Reading the interface between a nanobody and a thioredoxin

The starting design is a 119-residue nanobody, modelled with its CDR2 against the active-site region of a thiol reductase thioredoxin from Halobacteriales and its CDR3 across the neighbouring loops.

Target: MPVTLKDFYADWCGPCKTQDPIIEELEADYPDVDVEKVNVDEKQEVANEYQVRSLPTLIVENDDGIVERFVGVTQRNDLETALSQAGA

Starting nanobody: EVQLLESGGGLVQPGGSLRLSCAASGRISSFIALAWFRQAPGKERELVSEITRDDGTYYADSVKGRFTISRDNSKNTLYLQMNSLKPEDTAVYYCNAVSYEDGEFKKYWGQGTLVTVSS

Structure prediction before any mutation:
């Protein structure tokens, strides 16, 4: 089952820069997870579709829908738990 | 309409300190993020530091350990304490606030305050 991690960010978002290395390490260790970075200034309709109102927002989803939503800087352990729940 | 006004810039020698202030016309506790950006001549504007509504902080690598961001919600003021200043810190410093309004992130900017670090 394909698992996606959506990372909603913006260039003006300081905490997003704290989140970036965590996402990069996770992506390297989970090559089967589709990491999708969504710049909210460029893709406003996607941000609205997922009701993203604060940054960073991380969403773990699979073919069945959203498995978990995180608002704010999110640590690797919490992301790994959500990825496992989604089938990764 | 949100208005942001920076102050505290000036000419300072290397190794010196300055404290920047940004006074807001609205309640700063209502913004999702408050930040300082800077723009040196011939360069793009860059994020220096940010403080979020929940008091999370971010610092660019070039300023970590030297700059401290803070806010005083009762005075509607954002601060940047700049220590151990270097010539490469010379720039116009801008106050920035972000809110979520009408389905989008709205950004508000001050006019800037000049910091010159020179011997």
């Amino acid at each position: 089952m394909p698992v996606t991690l959506k990372d909603f960010y913006a260039d003006w978002c300081g905490p997003c820069k704290t989140q970036d290395p965590i996402i990069e390490e996770l992506e390297a260790d989970y090559p089967d997870v589709d990491v999708e970075k969504v710049n909210v200034d460029e893709k406003q309709e996607v941000a609205n579709e997922y009701q993203v109102r604060s940054l960073p927002t991380l969403i773990v989803e699979n073919d069945d829908g959203i498995v978990e939503r995180f608002v704010g800087v999110t640590q690797r352990n919490d992301l790994e738990t959500a990825l496992s729940q989604a089938g990764a | 309409e949100v208005q942001l006004l920076e102050s505290g810039g000036g000419l300072v020698q290397p190794g010196g300190s300055l404290r920047l202030s940004c006074a807001a016309s609205g309640r700063i506790s209502s913004f999702i993020a408050l930040a300082w950006f800077r723009q040196a001549p011939g360069k793009e504007r860059e994020l220096v530091s940010e403080i979020t509504r929940d008091d999370g902080t971010y610092y660019a690598d070039s300023v970590k350990g030297r700059f401290t961001i803070s806010r005083d919600n009762s005075k509607n003021t954002l601060y940047l304490q700049m220590n151990s200043l270097k010539p490469e810190d010379t720039a116009v410093y801008y106050c920035n606030a972000v809110s979520y309004e009408d389905g989008e992130f709205k950004k508000y900017w001050g006019q800037g305050t000049l910091v010159t670090v020179s011997s």

Numbering is sequential along each chain, not by an antibody scheme. The target's loop residue Trp12 meets the nanobody's framework Phe37 and CDR3 residues Val98, Phe105 and Lys107. The nanobody's Glu50, Thr52 and Tyr58 lie along the start of a target helix, around Gly14 and Pro15, while its Tyr100 rests against target Arg53.

All structures and outcomes here are model predictions, and none has been tested by experiment. Every mutation is in the nanobody, and each design is compared with its parent, the best design so far.

Problem: Would Val98→Tyr disrupt binding to the target?

Solution: Yes, binding is predicted to suffer. Val98 in CDR3 sits against target Trp12, whereas the tyrosine design cannot be placed reliably on the target. A large ring probably crowds a space that suits compact valine.

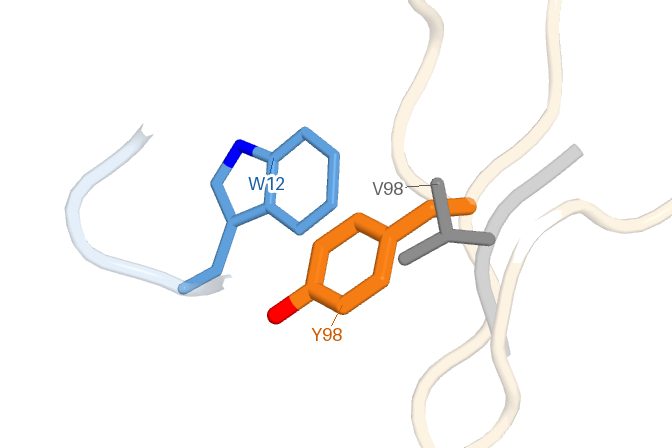
Val98→Tyr beside target Trp12, with the old side chain in gray, the new one in orange and the target in blue. Here and below, any dashes link polar atoms that lie close in one sampled model; the discussion ignores those that don't recur across predictions.

Problem: If we introduce Tyr58→Lys, should we expect the binder to improve?

Solution: No, expect a decline. The CDR2 tyrosine covers target Gly14 and Lys17, and with lysine the binding mode becomes uncertain. Glycine leaves backbone exposed for a flat ring to lie on, and a flexible, positive chain likely fits poorly there, especially beside another lysine.

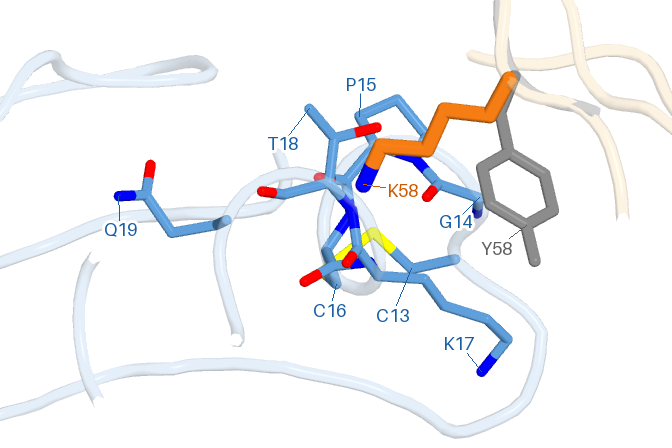
Tyr58→Lys, laid onto the parent's pose, with target residues Cys13 through Gln19.

Problem: Categorise Phe105→Gln: affinity-enhancing, affinity-reducing or affinity-neutral.

Solution: Affinity-reducing, by prediction. Phe105 in CDR3 nestles among target Trp12, Val40, Arg53 and Leu55, and no dependable pose emerges with glutamine. A polar amide is presumably a poor filling for this largely nonpolar pocket.

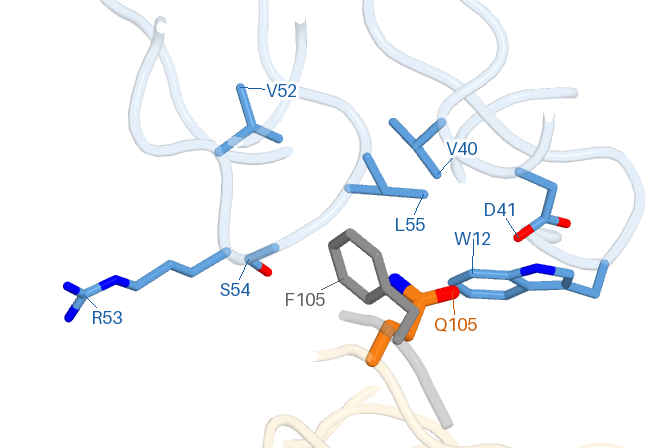
Phe105→Gln, laid onto the parent's pose, among target Trp12, Val40, Arg53 and Leu55.

Problem: Does Tyr58→Ile strengthen binding to the target?

Solution: No, predicted binding gets weaker. The model no longer settles on a complex once the ring over target Gly14 and Lys17 is gone. Isoleucine is hydrophobic but branched, which suggests that shape matters here as well as greasiness.

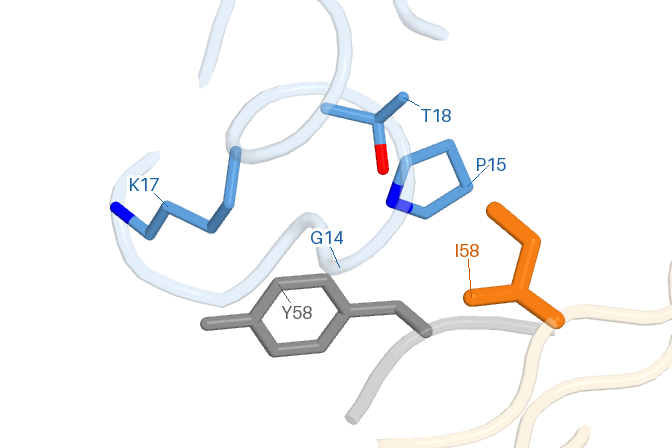
Tyr58→Ile near target Gly14, Pro15, Lys17 and Thr18.

Problem: What is the effect of Ile32→Val with Val98→Ala on binding?

Solution: Negative, the model predicts. Ile32 in CDR1 only grazes target Arg53, while Val98 leans on target Trp12. Trimming both leaves the pose in doubt. Lost packing around the tryptophan is a plausible cause, but the mutations are not tested separately.

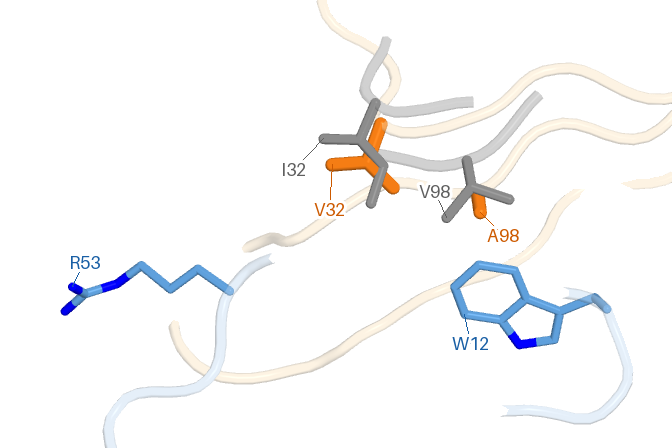
Ile32→Val and Val98→Ala with target Trp12 and Arg53.

Problem: Would Glu104→Gly disrupt binding to the target?

Solution: No, predicted binding looks about the same. Glu104 in CDR3 just brushes target Gln44, and glycine makes no lasting contact. The nanobody's Glu50 also loses its packing against target Cys13 and Gly14. The glutamate at 104 seems to contribute little, and the parent is kept.

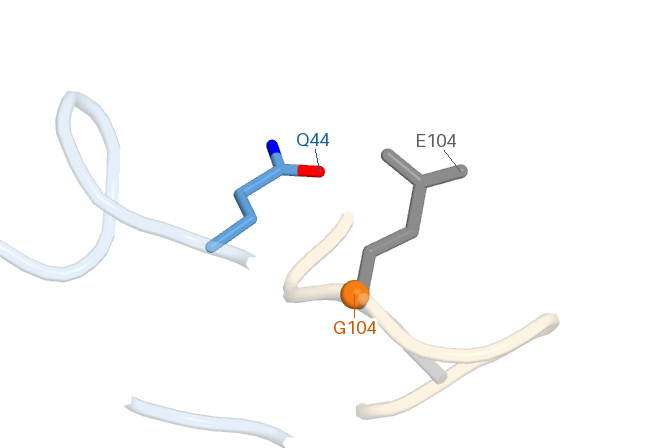
Glu104→Gly beside target Gln44.

Problem: If we introduce Tyr58→Ser, should we expect the binder to improve?

Solution: No, a decline is expected. Serine keeps a hydroxyl but gives up the ring that spans target Gly14 and Lys17, and the design finds no convincing placement. A hydroxyl alone apparently cannot replace that broad surface.

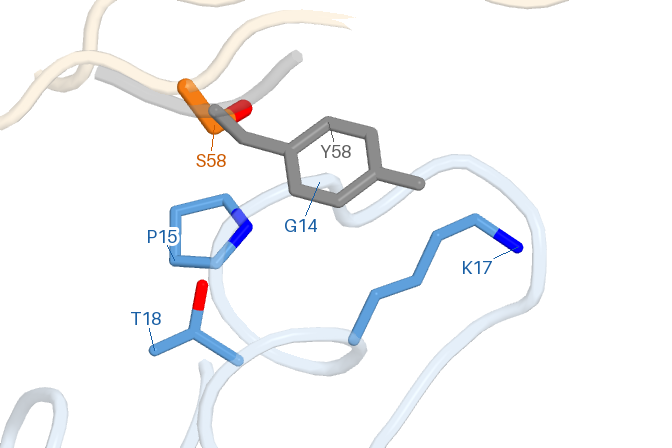
Tyr58→Ser near target Gly14, Pro15, Lys17 and Thr18.

Problem: Categorise Tyr58→Arg with Gly103→Leu: affinity-enhancing, affinity-reducing or affinity-neutral.

Solution: Affinity-reducing in the model, which yields no trustworthy pose. Arginine replaces the ring beside target Gly14 and Lys17 with a positive charge. Leucine adds bulk where the backbone of CDR3 Gly103 hydrogen-bonds to target Asn48. Either could be responsible.

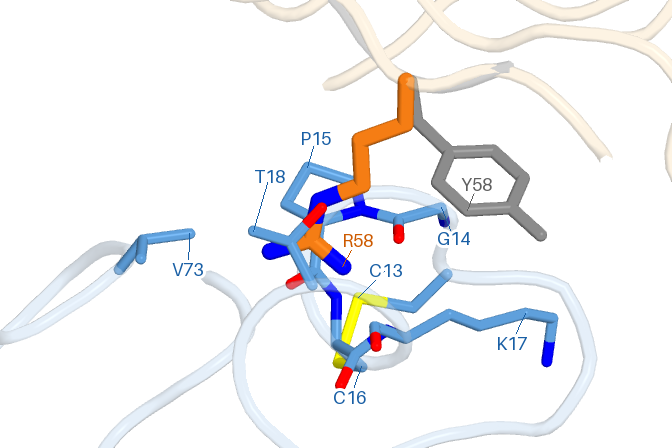
Tyr58→Arg, laid onto the parent's pose, with target Cys13 through Thr18 and Val73.

Problem: Does Glu50→Leu with Phe105→Trp strengthen binding to the target?

Solution: No, computed binding gets weaker, and the docking is uncertain. In the parent, Glu50 lies against target Cys13, Gly14 and Pro15 and hydrogen-bonds to the Gly14 backbone, a bond leucine's side chain cannot make. Tryptophan may also be too large for the pocket beside target Val40. Their effects cannot be separated.

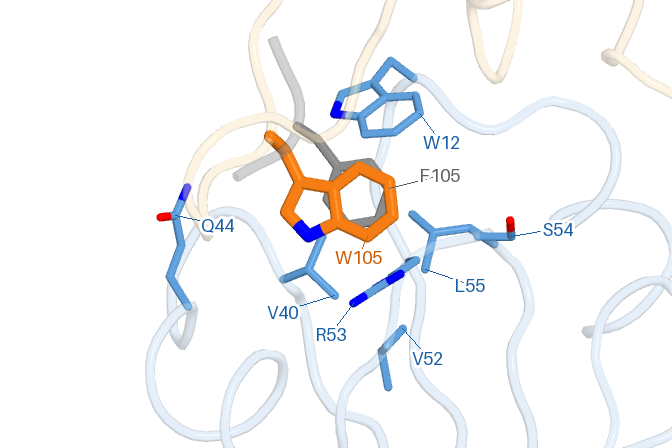
Phe105→Trp among target Trp12, Val40, Gln44 and Val52 through Leu55.

Problem: What is the effect of Val98→Phe with Phe105→Val on binding?

Solution: Negative, as modelled. Both original residues touch target Trp12, and exchanging them leaves no well-defined complex. Overall composition is unchanged, so placement seems to matter: position 98 may be overfilled while the pocket around 105 is underfilled.

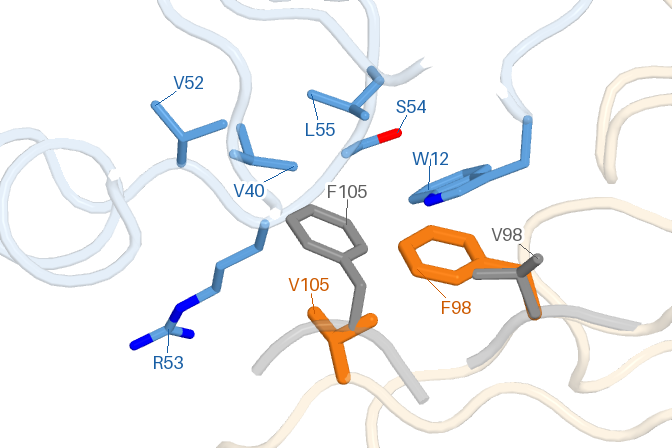
Val98→Phe and Phe105→Val, laid onto the parent's pose, with target Trp12, Val40 and Val52 through Leu55.

Problem: Would Tyr100→Phe with Lys107→Gln disrupt binding to the target?

Solution: No, predicted binding is greatly enhanced, and this design becomes the parent. Phe100 still lies against target Arg53, so that contact needs no hydroxyl. Gln107 stays on target Trp12 and replaces the salt bridge to target Asp41 with a hydrogen bond.

Elsewhere, the nanobody's Ala33, Phe37 and Glu104 gain packing against target Trp12, Asp11 and Gln44, respectively. A neutral amide may let the interface close more snugly around the tryptophan, though the credit belongs to the pair.

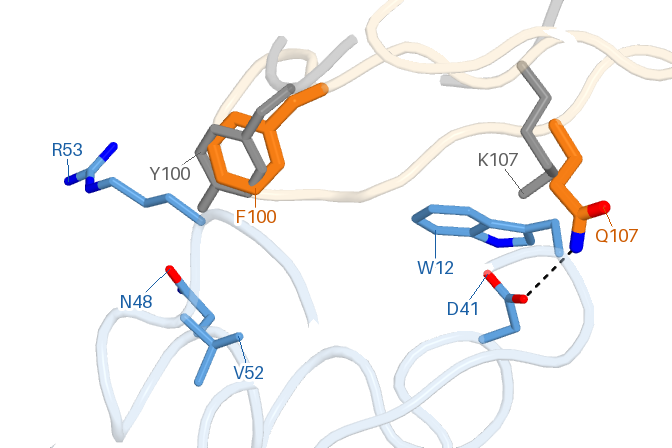
Tyr100→Phe and Lys107→Gln with target Trp12, Asp41, Asn48, Val52 and Arg53.

Problem: If we introduce Tyr58→Glu with Val98→Gly, should we expect the binder to improve?

Solution: No, expect a steep decline. The design loses both the ring over target Gly14 and Lys17 and the side chain against target Trp12, and its pose is unresolved. Any attraction between glutamate and that lysine appears insufficient to compensate.

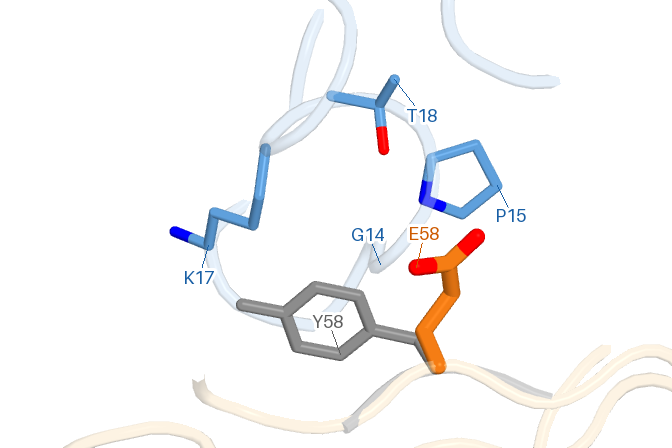
Tyr58→Glu, laid onto the parent's pose, near target Gly14, Pro15, Lys17 and Thr18.

Problem: Categorise Phe100→Leu with Phe105→Val: affinity-enhancing, affinity-reducing or affinity-neutral.

Solution: Strongly affinity-reducing, by prediction. In this parent both rings touch target Arg53, and Phe105 also reaches target Trp12, Val40, Ser54 and Leu55, with its backbone hydrogen-bonded to target Gln44. The smaller replacements give no reliable complex, perhaps because they lack a flat face to lay against arginine and tryptophan.

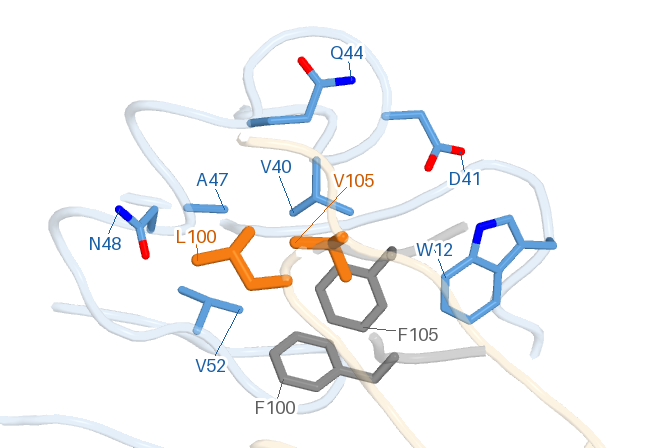
Phe100→Leu and Phe105→Val with target Trp12, Val40, Asp41, Gln44, Asn48 and Val52.

Problem: Does Val98→Thr with Gly103→Asp strengthen binding to the target?

Solution: No, binding is predicted to weaken. Thr98 still meets target Trp12, and Asp103 presses against target Asn48, which glycine only skims in this parent. However, the nanobody's Ile32 and Ala33 lose their packing against Trp12, and its Phe37 against target Asp11. Threonine's polarity may unsettle this nonpolar cluster, although the aspartate could contribute too.

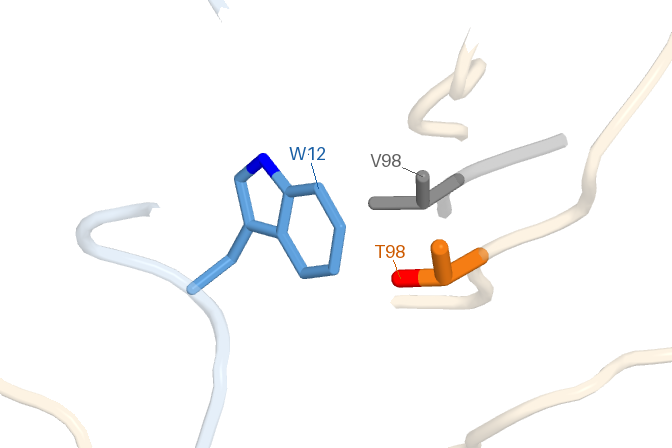
Val98→Thr beside target Trp12.

Problem: What is the effect of Glu50→Met on binding?

Solution: Positive, the model predicts, so this design is the new parent. Methionine gives up the hydrogen bond to the target's Gly14 backbone, keeps contact with target Cys13 and adds target Pro15. The gain comes even though the nanobody's Phe105 slips off target Leu55. A flexible, nonpolar chain probably suits this patch better than a charge that is costly to bury.

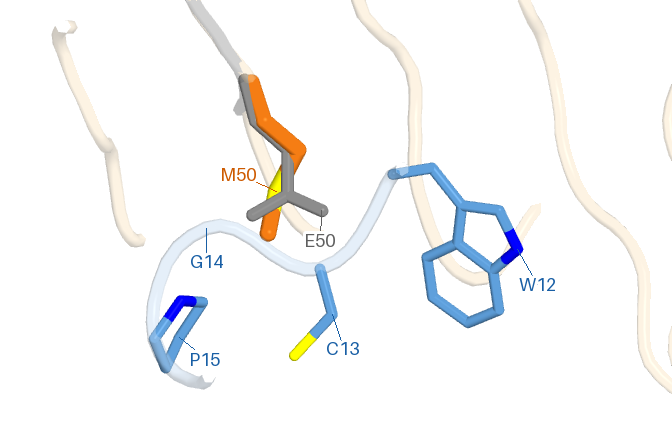
Glu50→Met against target Trp12, Cys13, Gly14 and Pro15.

Problem: Would Met50→Glu with Gln107→Arg disrupt binding to the target?

Solution: Yes, predicted binding is severely disrupted, with no clear pose remaining. The mutations remove methionine from target Cys13 and Pro15, and glutamine from target Trp12 and Asp41. The drop exceeds the earlier gain from methionine, hinting that arginine also fits poorly, despite its potential to pair with Asp41.

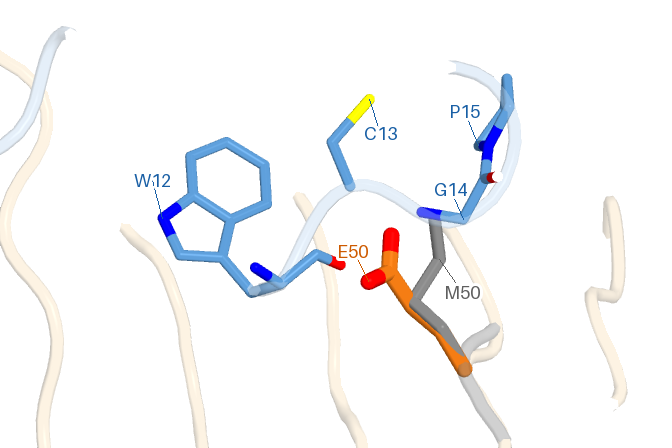
Met50→Glu, laid onto the parent's pose, with target Trp12 through Pro15.

Problem: If we introduce Tyr58→Trp with Glu104→Tyr, should we expect the binder to improve?

Solution: Yes, improvement is expected, and both mutations pass into the new parent. Trp58 still covers target Gly14 and Lys17 and adds a hydrogen bond to the Gly14 backbone. Where Glu104 hardly reaches target Gln44, Tyr104 lies along the helix at target Gln44, Glu45 and Asn48 and hydrogen-bonds to Glu45. Meanwhile, the nanobody's Met50 loses target Cys13. Each new ring offers a broad surface and a polar group, so either or both may account for the gain.

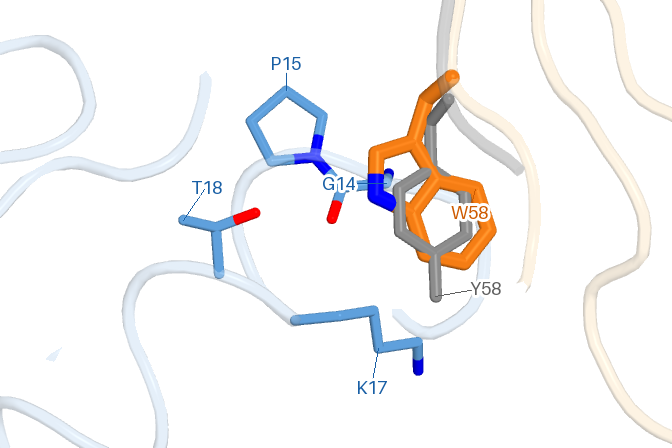
Tyr58→Trp near target Gly14, Pro15, Lys17 and Thr18.

Problem: Categorise Met50→Glu with Phe105→Tyr: affinity-enhancing, affinity-reducing or affinity-neutral.

Solution: Strongly affinity-reducing, as computed. Glu50 trades contact with target Pro15 for target Cys13 and a hydrogen bond to the Gly14 backbone, while the nanobody's Trp58 picks up Pro15. Tyr105 keeps target Trp12 and Val40 but no longer packs against target Val52 or Arg53. It hydrogen-bonds to the Val52 backbone and, through its own backbone, to target Gln44.

The nanobody's Gly103 and Tyr104 also lose their hold on target Asn48. The new hydrogen bonds apparently do not repay the lost packing and the burial of polar groups.

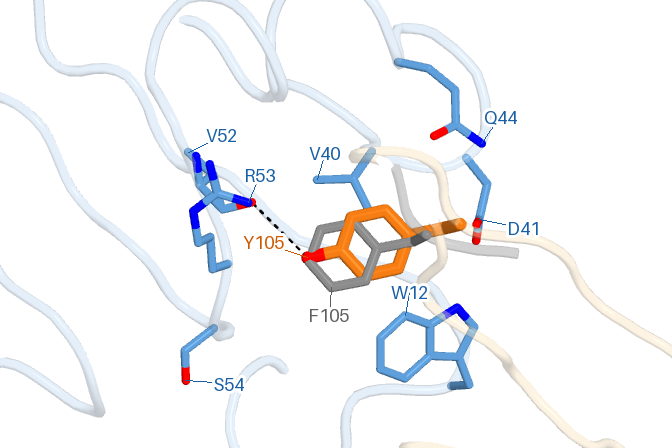
Phe105→Tyr among target Trp12, Val40, Asp41, Gln44, Val52, Arg53 and Ser54.

Problem: Does Ile32→Leu with Met50→Glu strengthen binding to the target?

Solution: No, modelled binding gets weaker. Leu32 sits more firmly against target Trp12 than isoleucine does, but the neighbouring Ala33 loses that contact. Glu50 again exchanges packing against target Pro15 for a hydrogen bond to the Gly14 backbone. The decline fits the earlier preference for methionine, though leucine's own effect is unknown.

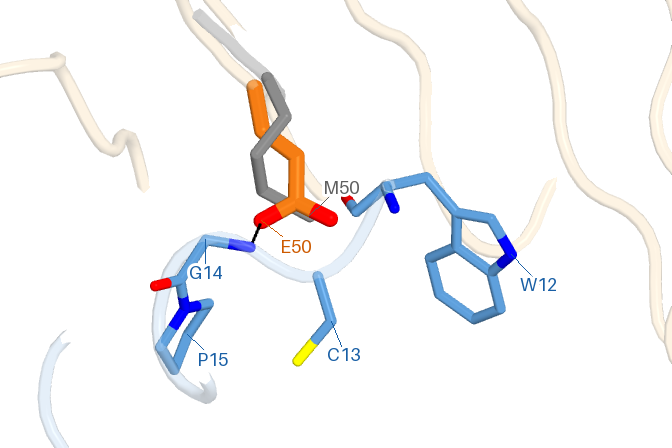
Met50→Glu with target Trp12, Cys13, Gly14 and Pro15.

The best design overall carries Glu50→Met, Tyr58→Trp, Tyr100→Phe, Glu104→Tyr and Lys107→Gln. It is predicted to bind far better than the starting nanobody, and its interface is modelled with confidence.

Final nanobody: EVQLLESGGGLVQPGGSLRLSCAASGRISSFIALAWFRQAPGKERELVSMITRDDGTWYADSVKGRFTISRDNSKNTLYLQMNSLKPEDTAVYYCNAVSFEDGYFKQYWGQGTLVTVSS

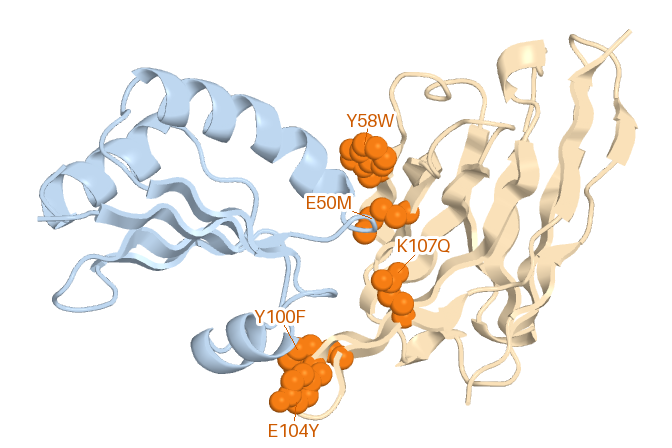
The whole final complex, with the target in pale blue, the nanobody in pale orange and the side chains that differ from the start as orange spheres.

The predictions favor a close enclosure of target Trp12, built from the nanobody's Ala33, Phe37, Leu47, Val98, Phe105 and Gln107. Position 98 does best with compact, nonpolar valine, and position 105 with phenylalanine, which also reaches target Val40, Val52 and Arg53. Designs with larger, smaller or more polar residues at either position all fare worse, although most carry a second mutation.

Over target Gly14, Pro15 and Lys17, the predictions favor methionine at nanobody position 50 and a broad aromatic ring at 58. In CDR3 they favor Phe100 against target Arg53, Gln107 bonded to target Asp41 and Tyr104 along the helix bearing target Glu45, each introduced as part of a pair, with Gly103 retained beside target Asn48. The changes to avoid, on this computed evidence, are a charge at 50 or 107, loss of the ring at 58, and hydrogen bonds gained at the cost of close packing.